The target is an outer membrane protein from an unclassified Dhillonvirus; the sequence may be one domain of it.

Target sequence: MSNYGYAIYDEHGRDVTGLLTPVFFLDKFTQPSGSKTYHNRPPGKSLKAGYVGTHTWNGTSWGAPSISVSDNTVSWSGFNAGESRFIYTYWG

Starting design, a 67-residue minibinder and the first baseline: SPEVEDLFDEMMDAQRNPTKEKIRSVKRFGEELKERARKEGDYSDLEMVNQILAMFRAMEPELEALQ

Every structure here, and every verdict on binding, is computed; none comes from an experiment.

## Design 1: Glu47Leu

Problem: Glu47 sits on the binder's helix 3, where it lies against the target's Thr54 and hydrogen-bonds to it. The mutation Glu47Leu puts a greasy side chain of similar size there. Say whether it raises predicted binding.

Solution: It doesn't; the model predicts weaker binding, and the starting design stays the baseline. Leu47 has no steady contact with the target, and the whole pose shifts. The binder's Glu62 and Leu63 now reach the target's Phe24, but Met48 loses Ser84 and Gln51 loses both Val52 and its hydrogen bond to the backbone of Gly53. A likely reason is that leucine cannot hydrogen-bond to Thr54 through its side chain.

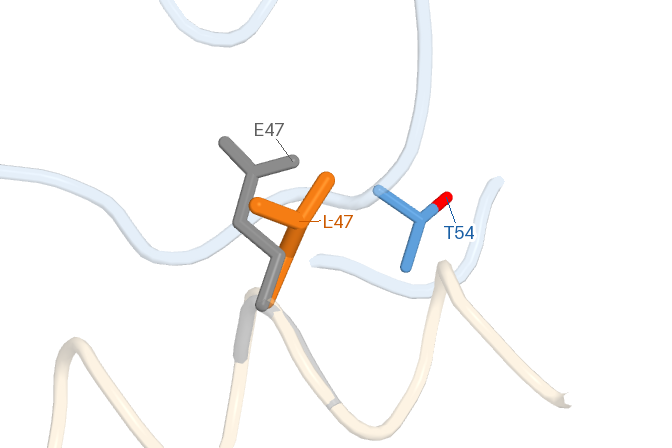
Close-up of Glu47Leu beside the target's Thr54, with the old side chain gray, the new one orange, the target's residues blue, and the old binder laid onto the new pose. Only one of the repeated predictions is pictured each time, with dashes for its possible hydrogen bonds; a bond that most other predictions lack is treated as absent in the text.

## Design 2: Ser44Lys + Gln51Arg

Problem: Both residues are on the binder's helix 3. Ser44 only grazes the target's Thr54, while Gln51 rests on Val52 and hydrogen-bonds to the backbone of Gly53. The two mutations bring in two long, positively charged side chains. Do they confer improved recognition of the target?

Solution: No, recognition is predicted to worsen, and the baseline is unchanged. The model finds no placement of this variant that it trusts, so there are no new contacts to read. Arginine is bulkier than glutamine and charged, which may suit the space by Val52 and Gly53 poorly. Since the mutations arrive together, the loss cannot be pinned on either.

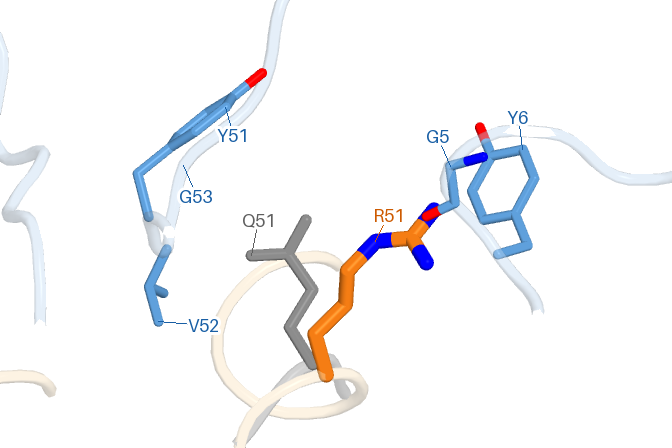
Close-up of Gln51Arg, laid onto the earlier design's pose, with the target's Gly5, Tyr6, Tyr51, Val52 and Gly53.

## Design 3: Ser1Ala

Problem: Ser1 lies in the loop at the start of the binder, and its backbone hydrogen-bonds to the target's Ser84. Ser1Ala removes the side chain's hydroxyl. Does the binder bind the target better with it?

Solution: No, about the same by prediction, so the baseline stands. Ala1 keeps the hydrogen bond to Ser84, as might be expected of a bond made by the backbone, which the mutation leaves in place. Elsewhere, Gln51 loses its contact with the target's Val52, at no visible cost to the prediction.

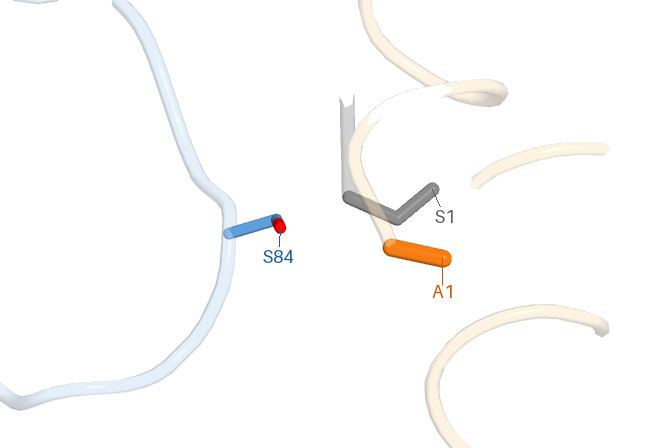
Close-up of Ser1Ala beside the target's Ser84.

## Design 4: Phe8Gln

Problem: Phe8, on the binder's helix 1, touches five target residues: Phe25, Lys28, Val52, Phe86 and Tyr88. Phe8Gln swaps its aromatic ring for a polar amide. How would you describe the impact on binding?

Solution: Strongly negative, most likely: the design is predicted to be far worse, and the baseline stays. The model no longer settles on a believable complex, so what Gln8 would touch is unknown. The probable reason is the loss of a large aromatic side chain from a patch of the target that is itself rich in aromatic residues.

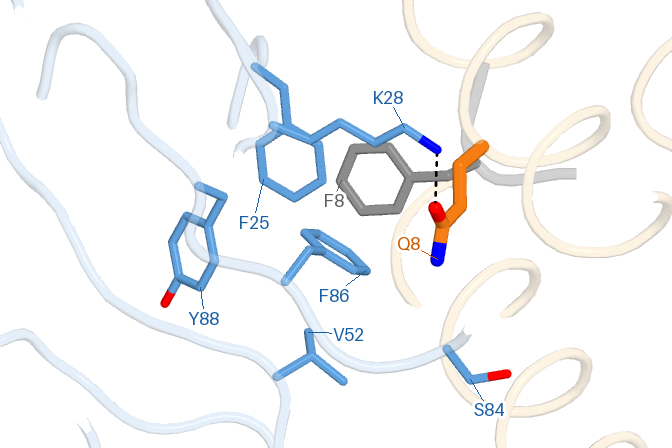
Close-up of Phe8Gln with the target's Phe25, Lys28, Val52, Ser84, Phe86 and Tyr88.

## Design 5: Met11Gln

Problem: Met11, also on helix 1 of the binder, rests against the target's Phe25. Met11Gln keeps a side chain of similar length but makes its end polar. Say whether this raises predicted binding.

Solution: It doesn't; it lowers it, and the baseline is kept. Again the model gives no pose worth reading. Methionine is greasy and glutamine is not, so the likely problem is a polar group placed against the ring of Phe25.

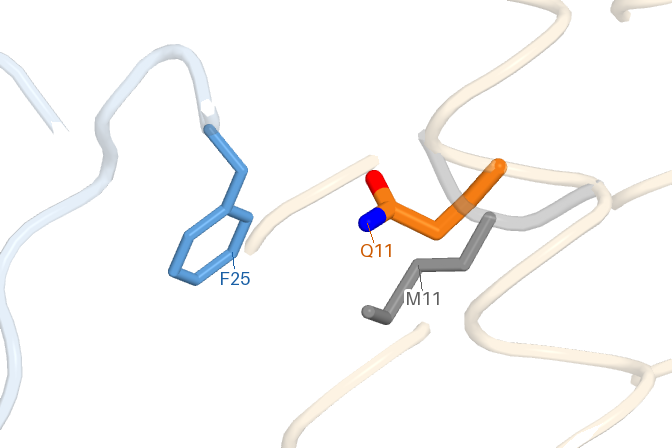
Close-up of Met11Gln beside the target's Phe25.

## Design 6: Met59Ile

Problem: Met59, on the binder's helix 3, touches the target's Phe25. Met59Ile trades a long, flexible greasy side chain for a shorter, branched one. Does it confer improved recognition of the target?

Solution: Yes, recognition is predicted to improve, and the design with Ile59 becomes the new baseline. Ile59 keeps Phe25 and adds the target's Val23, while the binder's Met12 gains Leu26. The side chain remains fully nonpolar, and its branched shape may sit more snugly between Val23 and Phe25.

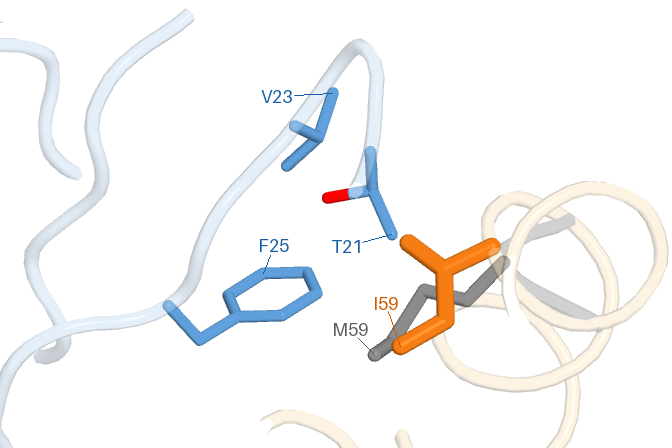
Close-up of Met59Ile with the target's Thr21, Val23 and Phe25, the old binder laid onto the new pose.

## Design 7: Glu62Asp

Problem: In the new baseline, Glu62 on the binder's helix 3 touches the target's Thr21 and Pro22, both in a loop. Glu62Asp keeps the negative charge on a shorter side chain. Does the binder bind the target better with it?

Solution: No, about the same by prediction, so the Ile59 design remains the baseline. Asp62 still meets Pro22 but no longer Thr21, as its shorter reach might suggest. The charge is unchanged, and the lost contact appears to matter little.

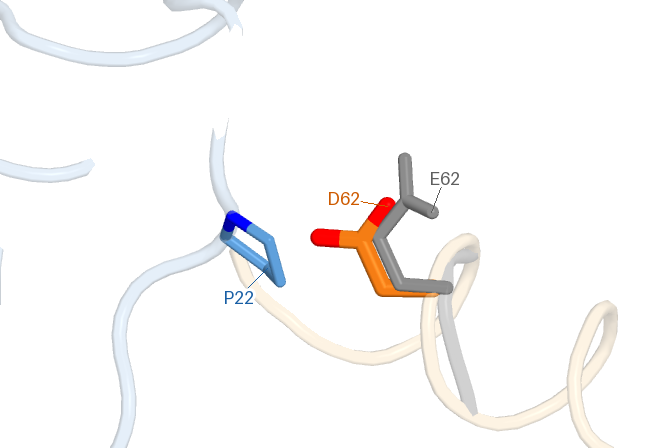
Close-up of Glu62Asp beside the target's Pro22, the old binder laid onto the new pose.

## Design 8: Phe8Met + Met12His

Problem: Both residues are on the binder's helix 1. Phe8 touches the target's Phe25, Lys28, Phe86 and Tyr88; Met12 touches Phe25, Leu26 and Asp27. The mutations put a flexible greasy chain at 8 and a more polar ring at 12. How would you describe their impact on binding?

Solution: Strongly negative, most likely. The pair is predicted to be far worse, and the baseline does not move. No trustworthy pose emerges. Methionine at 8 is still nonpolar but lacks the aromatic ring, which may be what the target's aromatic patch misses; how much of the loss belongs to His12 cannot be told from this pair.

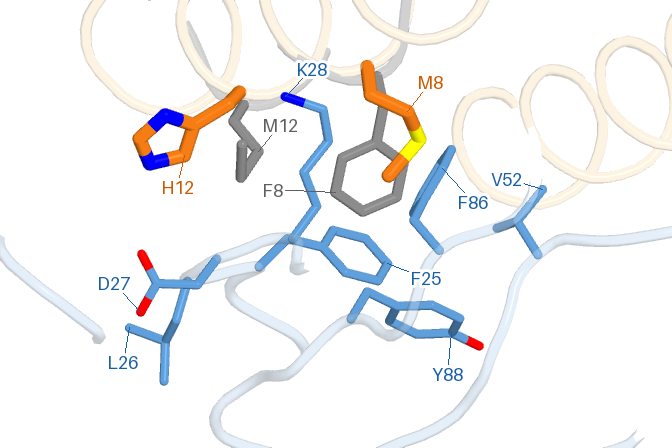
Close-up of Phe8Met + Met12His, laid onto the earlier design's pose, with the target's Phe25, Leu26, Asp27, Lys28, Val52, Phe86 and Tyr88.

## Design 9: Gln51Phe

Problem: Gln51, on the binder's helix 3, rests on the target's Val52 and hydrogen-bonds to the backbone of Gly53. Gln51Phe offers a large aromatic ring instead. Say whether it raises predicted binding.

Solution: It doesn't; it lowers it by a wide margin, and the baseline stays. The model cannot place this variant with confidence. Phenylalanine's side chain cannot make the hydrogen bond to Gly53, and it is bulkier than glutamine; either could explain the drop.

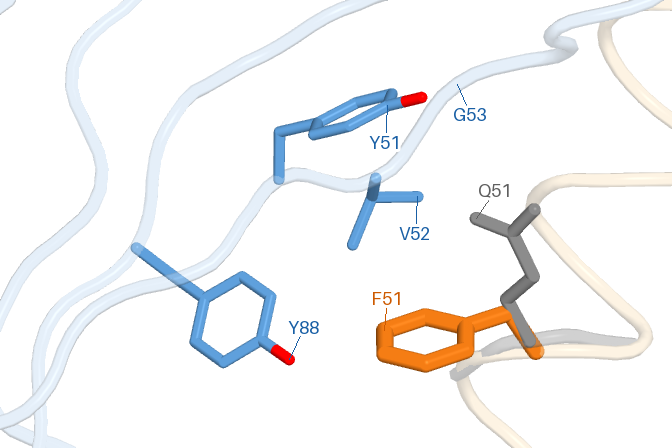
Close-up of Gln51Phe, laid onto the earlier design's pose, with the target's Tyr51, Val52, Gly53 and Tyr88.

## Design 10: Arg57Tyr

Problem: Arg57 is on the binder's helix 3 but has no steady contact with the target. Arg57Tyr replaces its positive charge with an aromatic ring. Does it confer improved recognition of the target?

Solution: No; recognition is predicted to be unaffected, and the baseline is kept. Tyr57 makes no steady contact either, which fits a flat result. The binder's Arg16 does gain the target's Phe24, but without a visible benefit.

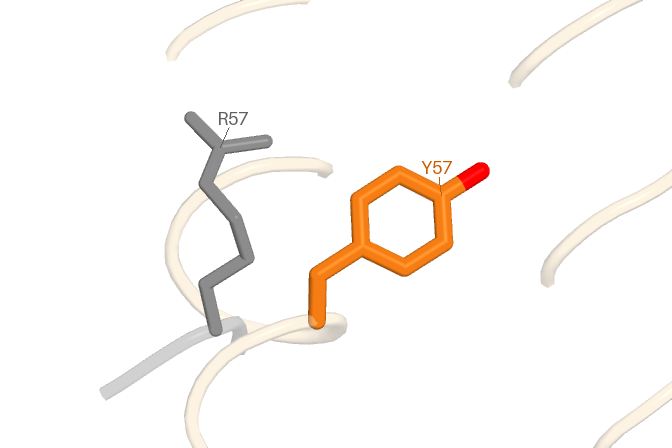
Close-up of Arg57Tyr, where no target residue is close enough to be drawn.

## Design 11: Phe8Ile

Problem: Phe8 on helix 1 of the binder comes up once more, touching the target's Phe25, Lys28, Phe86 and Tyr88. Phe8Ile keeps the position greasy but makes the side chain smaller and non-aromatic. Does the binder bind the target better with it?

Solution: No, far worse by prediction, and the baseline is unchanged. There is no reliable pose to inspect. As isoleucine is fully nonpolar, greasiness alone does not seem to be enough here; the size and aromatic character of phenylalanine probably matter too.

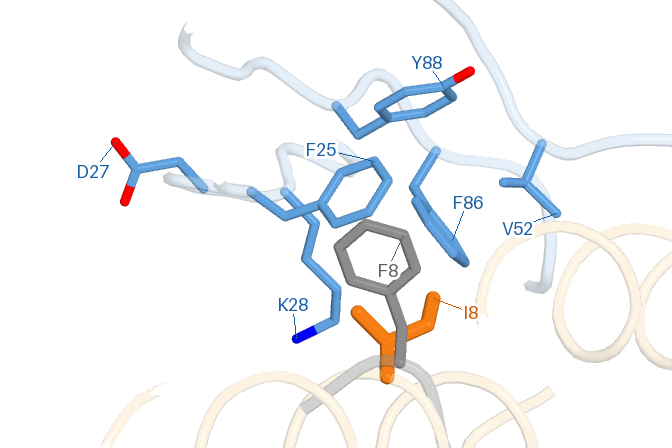
Close-up of Phe8Ile, laid onto the earlier design's pose, with the target's Phe25, Asp27, Lys28, Val52, Phe86 and Tyr88.

## Design 12: Glu62Tyr

Problem: Glu62, on the binder's helix 3, touches the target's Thr21 and Pro22. Glu62Tyr removes a negative charge and brings a large aromatic ring with a hydroxyl. How would you describe the impact on binding?

Solution: Positive, most likely. This design is predicted to bind better and becomes the new baseline, carrying Ile59 and Tyr62. Tyr62 touches the same two residues, Thr21 and Pro22, and the binder's Arg16 gains Phe24. A plausible reason is that a broad ring covers Pro22 better than a charged chain does.

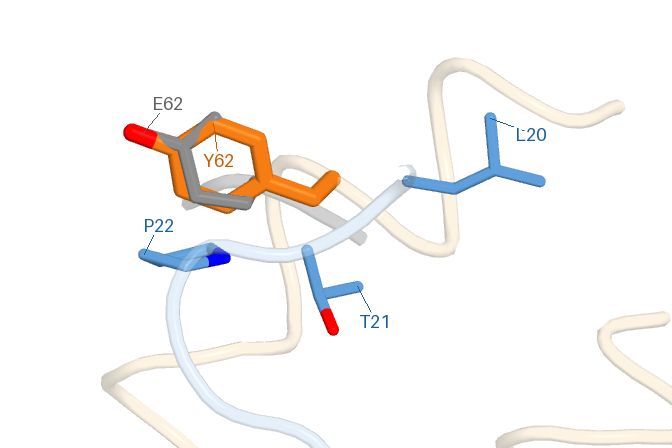
Close-up of Glu62Tyr with the target's Leu20, Thr21 and Pro22.

## Design 13: Met12His + Gln15Lys

Problem: On the binder's helix 1, Met12 touches the target's Phe25, Leu26 and Asp27. Gln15 rests on Phe24 and Phe25 and hydrogen-bonds to the backbone of Phe25. The mutations put a more polar ring at 12 and a positive charge at 15. Say whether they raise predicted binding.

Solution: They don't; they lower it sharply, and the baseline stays. The model offers no dependable pose. Both mutations place more polar or charged groups near the target's Phe25, a likely source of trouble, but the pair does not show which one does the harm.

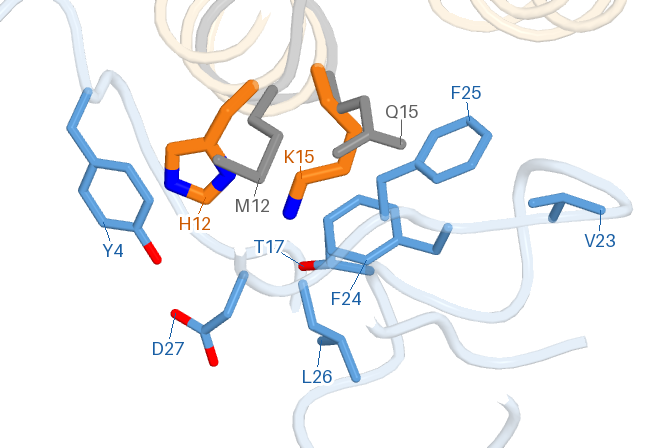
Close-up of Met12His + Gln15Lys, laid onto the earlier design's pose, with target residues including Tyr4, Thr17, Val23, Phe24, Phe25, Leu26 and Asp27.

## Design 14: Met12Asn

Problem: Met12 is now changed alone. It touches the target's Phe25, Leu26 and Asp27, and Met12Asn gives it a shorter, polar side chain. Does it confer improved recognition of the target?

Solution: No, recognition is predicted to worsen, and the baseline is kept. Asn12 still touches Phe25 and gains a hydrogen bond to the backbone of Leu26, but its other contacts with Leu26 and Asp27 are gone. The new bond apparently does not repay the greasy surface given up with methionine.

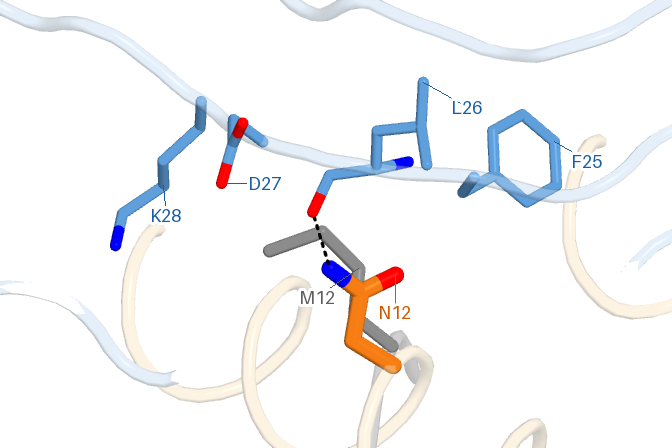
Close-up of Met12Asn with the target's Phe25, Leu26, Asp27 and Lys28.

## Design 15: Met55Tyr

Problem: Met55, on the binder's helix 3, lies against the target's Phe25 and Tyr88. Met55Tyr adds a bulkier aromatic ring with a hydroxyl. Does the binder bind the target better with it?

Solution: No, worse by prediction, so the baseline stands. Tyr55 keeps both contacts and even hydrogen-bonds to Tyr88, and the binder's Glu5 forms a salt bridge with the target's Lys28. Yet the pose shifts: Met12 loses Leu26, and Gln51 loses its hydrogen bond to Gly53. The larger ring may push the binder out of a better fit.

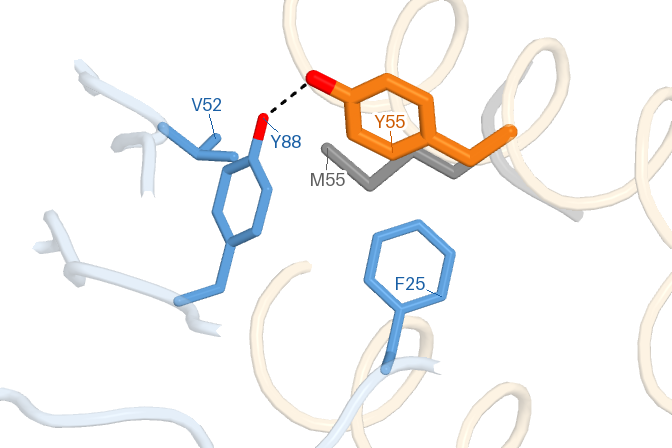
Close-up of Met55Tyr with the target's Phe25, Val52 and Tyr88.

## Design 16: Glu5Gln

Problem: Glu5, on the binder's helix 1, touches the target's Lys28 and Phe86. Glu5Gln keeps the shape nearly the same but removes the negative charge. How would you describe the impact on binding?

Solution: Negligible, most likely, and the baseline remains. Gln5 keeps Lys28 and Phe86, and adds Ser84 along with a hydrogen bond to its backbone. The binder's Met48 also reaches Arg85, and Ile52 reaches Phe86. Losing a negative charge beside the positive Lys28 may cancel these gains.

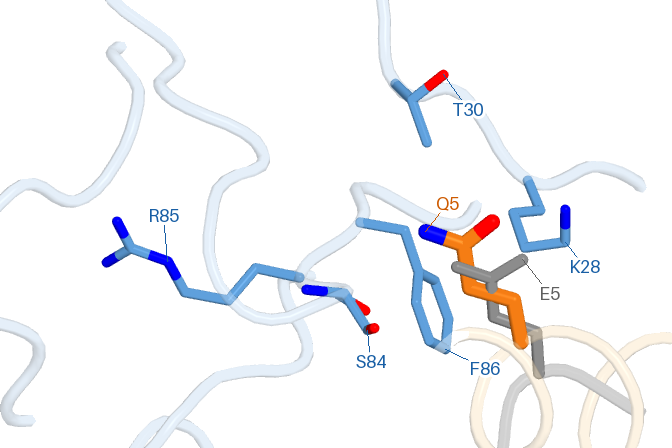
Close-up of Glu5Gln with the target's Lys28, Thr30, Ser84, Arg85 and Phe86.

## Design 17: Lys34Arg + Ser44Gly

Problem: Lys34, on the binder's helix 2, has no steady contact with the target. Ser44, on helix 3, grazes Thr54 and Ser84. One mutation swaps one positive charge for another; the other strips away a small side chain. Say whether the pair raises predicted binding.

Solution: It doesn't; predicted binding is flat, and the baseline is unchanged. Arg34 still has no steady contact, and Gly44 just brushes Thr54. Met12 loses Leu26 and Glu47 loses Thr54, though the prediction hardly registers it. Two residues with so little contact to begin with probably have little to lose.

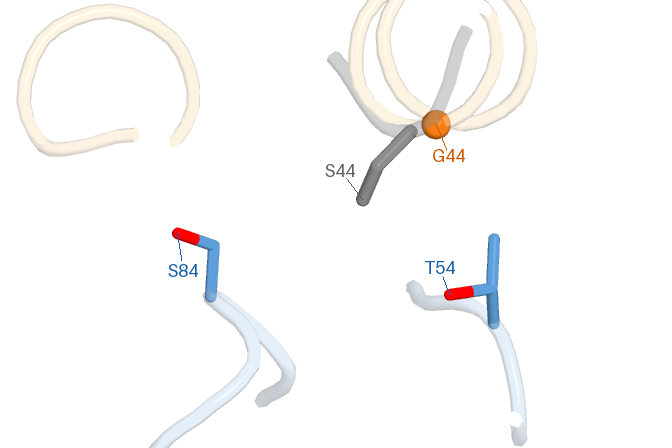
Close-up of Ser44Gly with the target's Thr54 and Ser84.

## Design 18: Asn17His + Gln51Met

Problem: Asn17, in a loop of the binder, lies at the fringe of the target's Tyr6. Gln51, on helix 3, hydrogen-bonds to the backbone of Gly53. The mutations bring a ring to 17 and a greasy chain to 51. Do they confer improved recognition of the target?

Solution: No, recognition is predicted to worsen, and the baseline is kept. The pose shifts. His17 has no steady contact, while Met51 gathers several: Tyr6, Ala7, Ile8 and Thr17 of the target. Against that, Glu5 loses Lys28, Met12 loses Leu26 and Arg16 loses Phe24. Methionine's side chain cannot replace the hydrogen bond to Gly53, a possible reason for the shift, but the pair leaves the share of each mutation open.

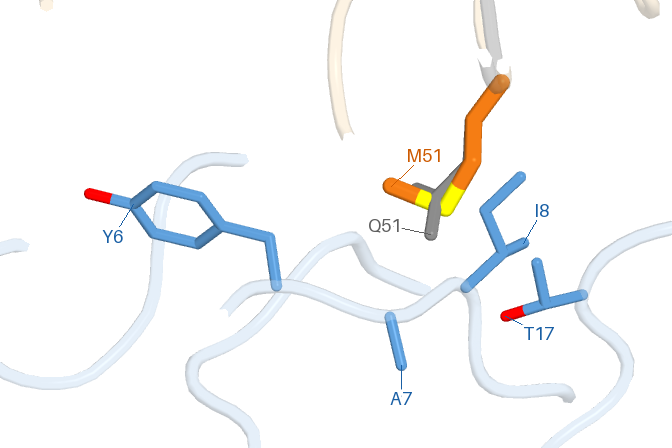
Close-up of Gln51Met with the target's Tyr6, Ala7, Ile8 and Thr17, the old binder laid onto the new pose.

## Design 19: Ser1Ala + Pro2Ser

Problem: Both residues are in the binder's opening loop. In the current baseline Ser1 only skims the target's Ser84, and Pro2 has no steady contact. The mutations make position 1 nonpolar and position 2 small and polar. Does the binder bind the target better with them?

Solution: Yes, better by prediction, and this design becomes the new baseline. Ala1 has no steady contact and Ser2 merely skims Ser84. Farther away, the binder's Arg16 forms a salt bridge with the target's Asp15, and Ile59 gains Thr21. The local contacts do not explain the gain. Ser1Ala alone was flat in the starting design, but Pro2Ser was never tried alone, so the credit stays with the pair.

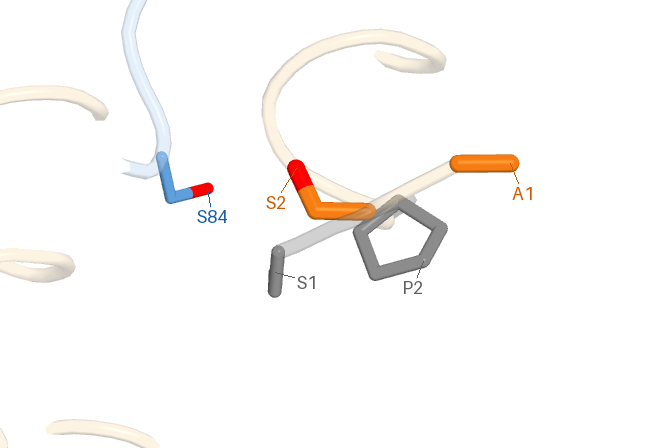
Close-up of Ser1Ala + Pro2Ser beside the target's Ser84, the old binder laid onto the new pose.

## The best design

This last baseline is the best design overall, predicted to be far better than the start. It carries Ser1Ala, Pro2Ser, Met59Ile and Glu62Tyr.

Final design: ASEVEDLFDEMMDAQRNPTKEKIRSVKRFGEELKERARKEGDYSDLEMVNQILAMFRAIEPYLEALQ

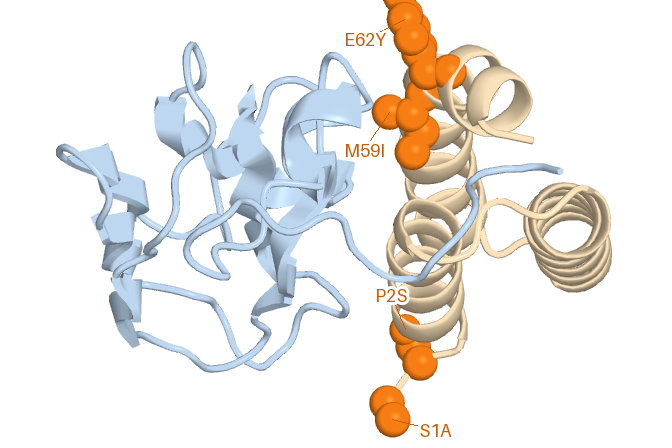
The whole final complex, with the target pale blue, the binder pale orange, and the side chains that differ from the start shown as orange spheres.

## What this target wants from a binder

The predictions favor a greasy core on two binder helices, built around the target's Phe25. Position 8 matters most clearly: it meets Phe25, Lys28, Phe86 and Tyr88, and glutamine, isoleucine and, in a pair, methionine are all predicted to be far worse than phenylalanine. Keep a large aromatic side chain there.

Positions 11 and 12 favor methionine over the polar replacements tried. Position 55 also favors methionine; tyrosine keeps the contacts but shifts the pose. Position 59 favors isoleucine, which reaches Val23 as well as Phe25. At position 62, by Thr21 and Pro22, tyrosine is favored, while glutamate and aspartate come out alike.

A few polar contacts frame this core. Glutamine at 51, bonded to the backbone of Gly53, outdoes phenylalanine, and also arginine and methionine, though those two came with other mutations. Glutamate at 47, near Thr54, is favored over leucine. Gln15 is best kept for now, since lysine was tried only alongside Met12His. In the final model, Asp9 and Arg16 form salt bridges with Lys28 and Asp15 of the target; neither was varied, so their worth is untested.

Positions 5 and 57 tolerate the changes tried, as do 34 and 44 when changed together. In the opening loop, alanine at 1 with serine at 2 is favored as a pair, for reasons the contacts leave unclear.

Above all, avoid polar side chains against Phe25, small or non-aromatic ones at position 8, and bulk that shifts the pose. A new contact is no guarantee: several designs gained one and were still predicted to be no better, or worse.